Editing a minibinder against a bacterial glyoxalase

The surface that this minibinder covers is formed by two helical stretches of its target and the loops beside them. One stretch presents small side chains next to an aspartate and a glutamine, while the other carries a glutamate and runs into a loop containing glycine and tyrosine. The target is a glyoxalase from the Terrabacteria group, and its sequence here may be a single domain of the protein.

Target sequence: MHRPRIQHVSIPRPPGPASADQARAFFTGVLGLPEKPVPASIASLDLVWFDVGDGTELHLFSEEPRDDSSGRHLCLEVDELDAVRARLVEAGYAPWDTTPIHNRPRFFCRDPFGNTIEYTTILGSYV

Starting binder, 67 residues: MTLEEIIATKSEQQQKRLRMHVALFKKGVAKGYSDKDLAVLLEPVRPLFRDEGLFRRFVRAVREKFR

Structure prediction before any mutation:
């Protein structure tokens, strides 16, 4: 059996067209992720999709807001970590650092909806 | 307080974020979004305000300027 690959990750945004506009402003406007069309068969489900590269996708599904303080997050591997941090700061976001991992510089930042996203560049083996 | 006065009380980084969401609100008004949908555009900056009263003052100032 070949190892499975992550085809997409799904994270919430509030229902409605306004949050879809916010998702586009952040994921395309700040992070540079192209938007992908949502299939017609599920177009009624209030979704926004983005291309993360190599056929992997990020899906913003709609969910009524609720309190959630979990440590759940996705991690985006990026080529230019400092440039991504700078774009987030320029857009008014507050990236934060945490315990370092060898050869995996990283930081965390929230998206507009409060989801936590980790950003990293892989420089080599962490051992 | 005017919208600009409220924004000016925040750090430079916070002002940039507030202005981004205000711009989305203005575009949402032009698109004809409902009051409920317009309010969604400002919710992400709620944590930038010390308390609910200050956030509601910000929301009112945005609505008075663009609504």
């Amino acid at each position: 059996m070949h190892r499975p690959r992550i085809q997409h990750v799904s994270i919430p945004r509030p229902p409605g067209p306004a949050s879809a506009d916010q998702a586009r402003a952040f994921f395309t406007g700040v992070l540079g992720l192209p938007e992908k069309p949502v299939p017609a068969s599920i177009a009624s489900l209030d979704l926004v999709w983005f291309d993360v590269g190599d056929g992997t996708e990020l899906h913003l599904f709609s969910e009524e807001p609720r309190d959630d303080s979990s440590g759940r997050h996705l991690c985006l591997e990026v080529d230019e970590l400092d440039a991504v941090r700078a774009r987030l700061v320029e857009a008014g976001y507050a990236p934060w650092d945490t315990t370092p991992i060898h050869n995996r510089p990283r930081f965390f930042c929230r998206d507009p909806f409060g989801n936590t996203i980790e950003y990293t560049t892989i420089l080599g083996s962490y051992v | 307080m005017t919208l600009e006065e409220i924004i000016a009380t925040k750090s430079e980084q916070q002002q940039k974020r507030l202005r981004m969401h205000v711009a989305l609100f203005k575009k949402g008004v032009a698109k004809g979004y409902s009051d409920k949908d317009l309010a969604v555009l400002l919710e992400p900056v709620r944590p930038l305000f010390r308390d609910e009263g200050l956030f509601r003052r910000f929301v009112r100032a945005v609505r008075e300027k663009f609504r």

All structures and binding effects described here are computed, not measured.

Helix 2 of the binder reaches from target residues E90, G92 and Y93 across to target Q22. Helix 3 and the residues just before it cover the target from P14 to Q22 and also touch target P112. Each candidate is made from the best design so far, called the incumbent, and is compared with it.

The first candidate carries Q13R, in helix 2, and its predicted binding is stronger. The original glutamine rests against target G92 and hydrogen bonds to the backbone of target Y93. Arginine gives up that bond but keeps the contact with G92 and extends to target A94. Its longer side chain may cover this loop well enough to repay the lost bond. Q13R is carried forward.

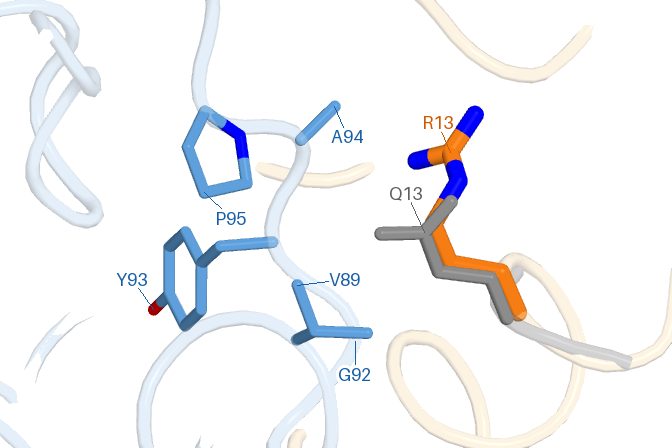
The Q13R edit beside target V89, G92, Y93, A94 and P95, with the old side chain in gray, the new one in orange and target residues in blue. Each close-up shows one of several predicted models, with close polar atoms joined by dashes; some don't hold up in repeat predictions, and the text doesn't count them.

D37F, in helix 3, is predicted to weaken binding greatly. The aspartate lies against target P17, whereas the phenylalanine variant cannot be placed reliably on the target. Aromatic rings often stack well on proline, but a ring may be too bulky for this spot. The incumbent keeps D37.

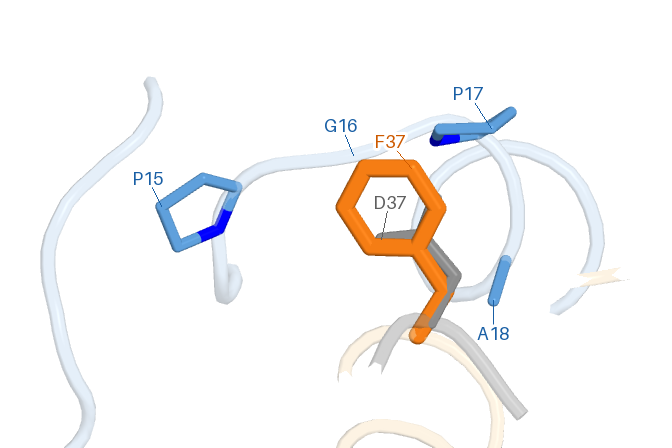
The D37F edit with target P15, G16, P17 and A18.

With Y33M, in the loop before helix 3, predicted binding is much weaker. The tyrosine touches target P17, A18 and D21 and forms a hydrogen bond to D21. No dependable bound arrangement emerges for methionine. A flexible, nonpolar chain offers neither the flat ring nor the hydroxyl, and either loss could matter. The edit is dropped.

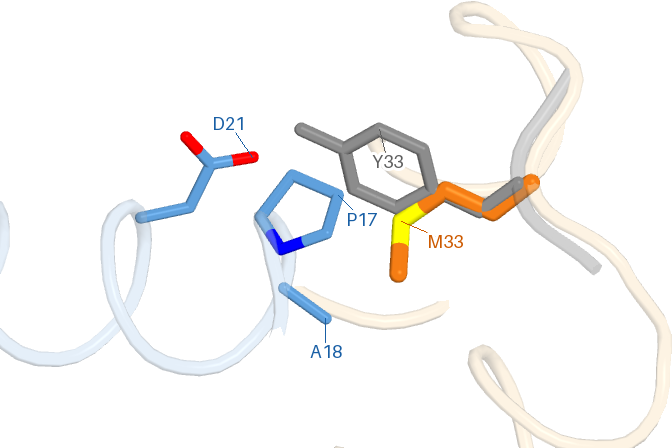
The Y33M variant laid onto the earlier design's pose, near target P17, A18 and D21.

The next candidate makes the edit L41F in helix 3, and predicted binding is improved. Leucine contacts target A18 and Q22, with a backbone hydrogen bond to Q22. Phenylalanine preserves these interactions and also reaches target D21, while the neighboring binder residue V40 trades its contact with target P14 for one with A18. The broader side chain probably covers the face of the target helix more fully. This candidate, with both R13 and F41, becomes the incumbent.

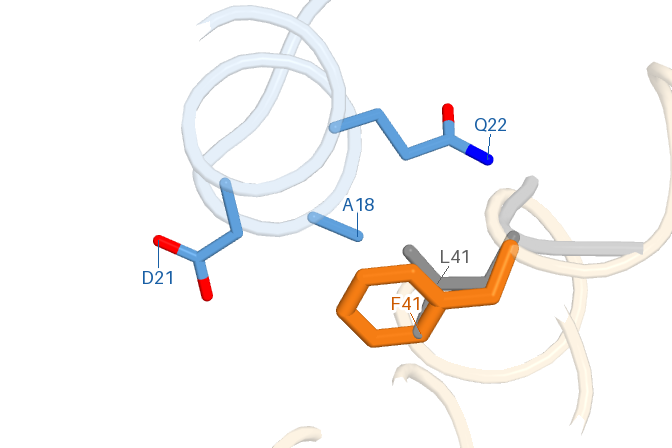
The L41F edit alongside target A18, D21 and Q22.

V62A shortens a side chain in helix 4, and predicted binding is sharply reduced. Neither valine nor alanine makes lasting contact with the target, so the interface contacts do not explain the result. One possibility is that valine helps hold the binder's own helices in place. V62 stays.

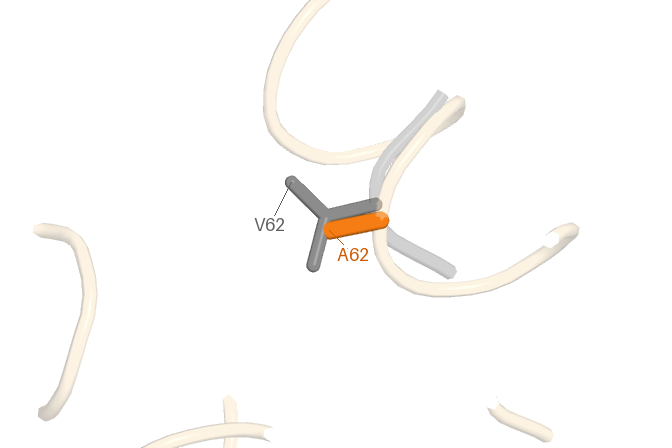
The V62A edit, with no target residue near enough to be drawn.

K16R in helix 2 and R57E in helix 4 are made together, and the pair is predicted to strengthen binding. The lysine lies against target E90 and forms a salt bridge with it. Arginine still touches E90, but in place of the salt bridge it hydrogen bonds to the backbone of target V89 and E90. Carbonyl groups at the end of a helix often lack partners, and arginine's branched tip is well suited to them. Position 57 has no persistent target contact before or after. The new bonds are a plausible source of the gain, although neither edit is tested alone, and both pass into the incumbent.

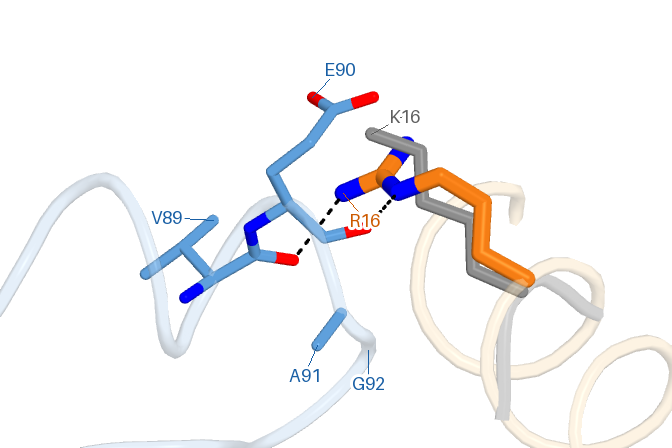
The K16R edit with target V89, E90, A91 and G92.

Y33P changes the loop before helix 3 and makes predicted binding far weaker. The tyrosine's contacts with target P17, A18 and D21 give way to a complex too uncertain to interpret. Proline may distort the loop, but methionine also fares badly here, so the simpler inference is that both lack something tyrosine supplies. Y33 is retained.

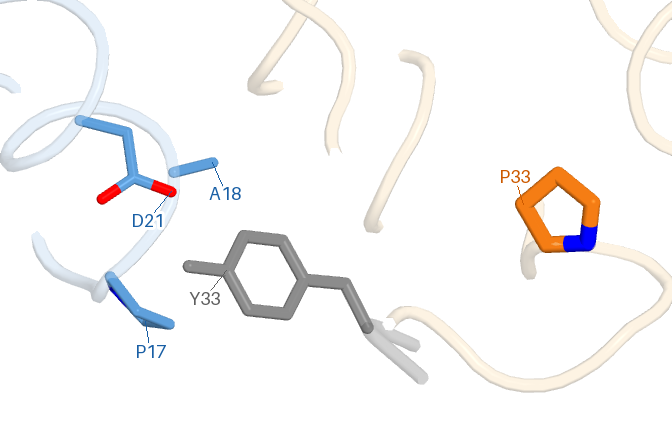
The Y33P variant superimposed on the earlier design's pose, with target P17, A18 and D21.

A candidate combining F41Y and P44I, both in helix 3, has greatly reduced predicted binding. Tyrosine keeps the ring's contacts with target A18 and D21 and adds a hydrogen bond to D21, but the backbone bond to target Q22 disappears. Binder P44 touches target P112 in the incumbent, and isoleucine reaches target Q22 and F113 as well. Added contacts evidently need not mean a better fit. This candidate alone cannot show which edit does the harm, and neither is kept.

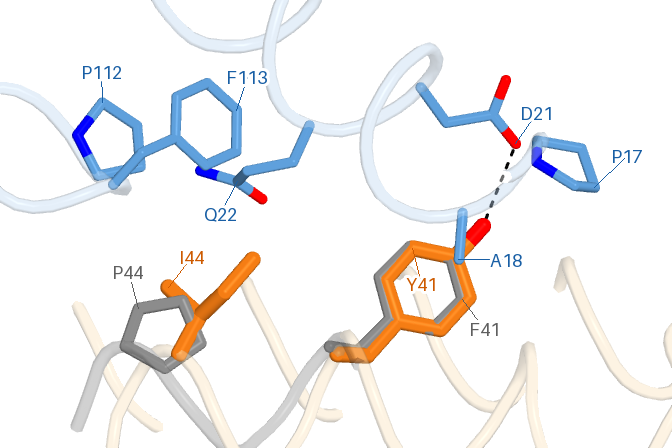
The F41Y and P44I edits among target P17, A18, D21, Q22, P112 and F113.

For V40Q, in helix 3, predicted binding is much weaker. In the current incumbent, valine nestles against target P14, A18 and S19. Glutamine holds on to P14 and A18 and gains a backbone hydrogen bond to target Q22, but loses S19. A compact, nonpolar side chain seems to suit this patch better than a long polar one, which is costly to withdraw from water. The incumbent stands.

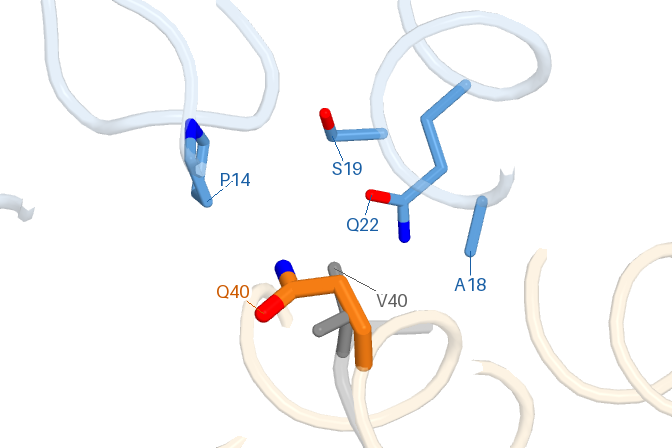
The V40Q edit next to target P14, A18, S19 and Q22.

Pairing R13K in helix 2 with D37I in helix 3 is predicted to weaken binding severely. By this stage binder R13 hydrogen bonds to the backbone of target G92 as well as touching G92 and A94, and binder D37 still meets target P17. The double variant has no well-defined position on the target. Lysine keeps the charge without arginine's broad tip, and isoleucine removes a charge and adds branching, but their effects cannot be separated. Both edits are discarded.

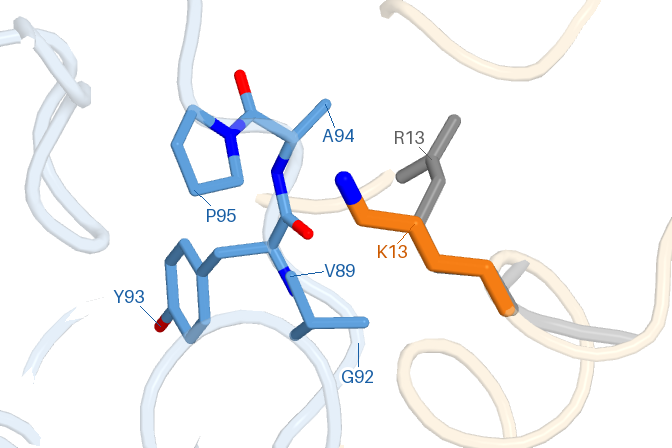
The R13K edit, with the variant laid onto the earlier design's pose, near target V89, G92, Y93, A94 and P95.

F41Y is next made alone, and predicted binding is greatly reduced. Tyrosine retains the contacts with target A18 and D21 and the backbone bond to target Q22, while also touching Q22 and hydrogen bonding to D21. Binder V40 gains a backbone bond to Q22 too. However, binder Y33 no longer lies against A18 and D21, which suggests that the added hydroxyl crowds a useful neighbor. F41Y is thus enough to cause a large predicted loss without P44I, and phenylalanine remains.

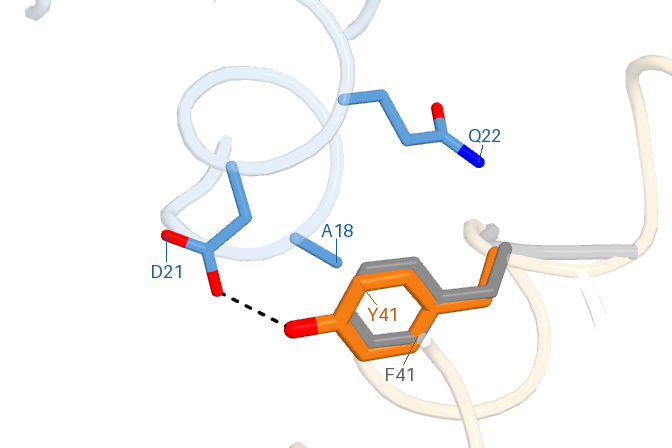
The F41Y edit facing target A18, D21 and Q22.

With P44L in helix 3, predicted binding is far weaker. The binder's proline sits against target P112, whereas the leucine variant yields no trustworthy model of the complex. Proline is compact and constrains the backbone, so replacing it may alter both the local fit and the shape of the helix. The edit is not carried forward.

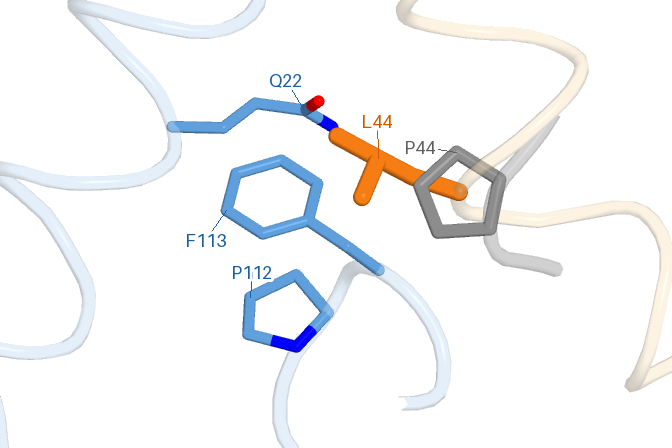
The P44L variant placed on the earlier design's pose, beside target Q22, P112 and F113.

R13E reverses a charge in helix 2 and is predicted to weaken binding by a wide margin. Arginine lies along target G92 and A94 and bonds to the G92 backbone, but with glutamate the binder's placement is uncertain. Glutamate cannot donate a hydrogen bond to a backbone carbonyl, and it may be repelled by a region that includes target E90. R13 stays.

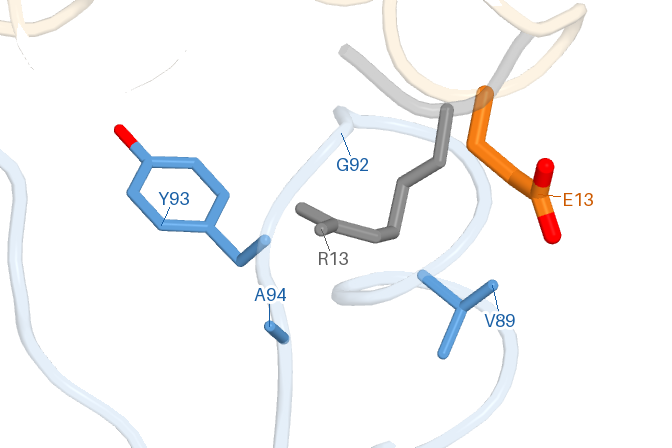
The R13E edit with target V89, G92, Y93 and A94.

F41T puts a small polar residue in helix 3, and predicted binding is reduced. The backbone hydrogen bond to target Q22 survives, but the ring's contacts with target A18 and D21 are gone, and binder V40 loses touch with target S19. Threonine is probably too short to cover this surface. The incumbent keeps F41.

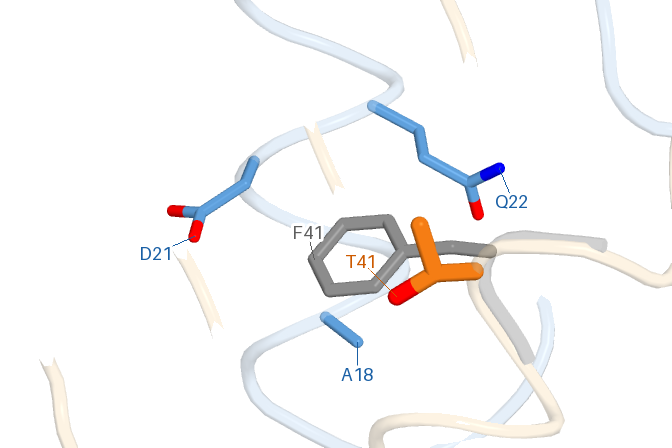
The F41T edit near target A18, D21 and Q22.

When V40A and F41V are combined in helix 3, predicted binding is much weaker. The incumbent's side chains at these positions together span target P14, A18, S19 and D21, and the smaller pair gives no convincing bound structure. Lost nonpolar coverage is a likely cause, though the share due to each edit is unknown. Neither is adopted.

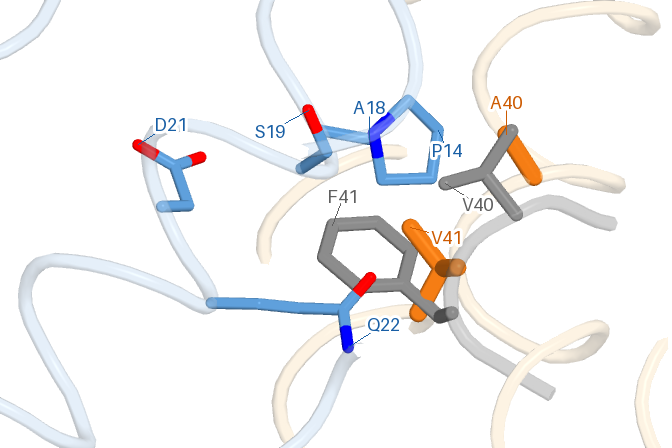
The V40A and F41V edits with target P14, A18, S19, D21 and Q22.

Another candidate joins H21Q in helix 2 to P44M in helix 3, and its predicted binding is sharply reduced. In the incumbent, histidine hydrogen bonds to target Q22 and proline meets target P112. The variant cannot be positioned with any certainty. The result agrees with the other candidates that replace P44, but it does not reveal whether H21Q alone would be tolerated. The incumbent is unchanged.

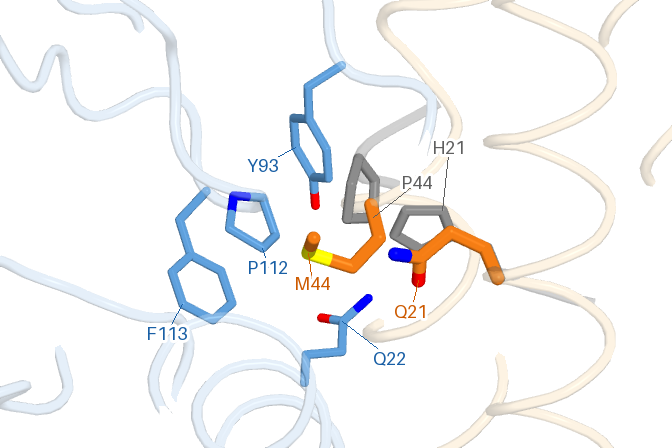
The variant with H21Q and P44M laid onto the earlier design's pose, with target Q22, Y93, P112 and F113.

The best design overall carries Q13R, K16R, L41F and R57E. Its predicted binding is much stronger than that of the starting binder, and its interface is modelled with confidence.

Final sequence: MTLEEIIATKSERQQRRLRMHVALFKKGVAKGYSDKDLAVFLEPVRPLFRDEGLFREFVRAVREKFR

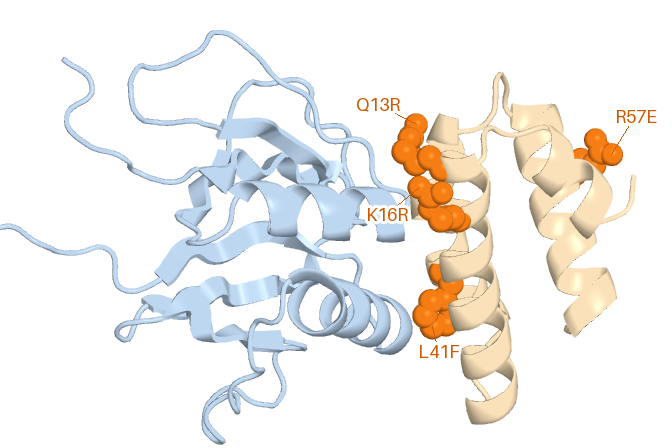
The whole final complex, with the target in pale blue, the binder in pale orange and the side chains that differ from the start as orange spheres.

Along the target's V89 to A94 segment, the predictions favor arginine at binder positions 13 and 16, where long side chains can lie on the surface and donate hydrogen bonds to the backbone. The evidence for R16 comes only in combination with E57. Binder R17 and M20 against target Y93, H21 and L24 against target Q22, and the salt bridge from K31 to target D21 also belong to the modelled interface, though none is tested individually.

Over the target's P14 to Q22 segment, the predictions favor a binder with tyrosine at 33 to bond with target D21, a compact valine at 40 and a phenylalanine ring at 41, flanked by aspartate at 37 and by proline at 44 against target P112. They argue against a negative charge at 13, loss of the tyrosine at 33, a bulky ring at 37, a long polar chain at 40, either tyrosine or a small residue at 41, and larger nonpolar residues at 44. They also favor keeping binder V62, even though it lies outside the interface.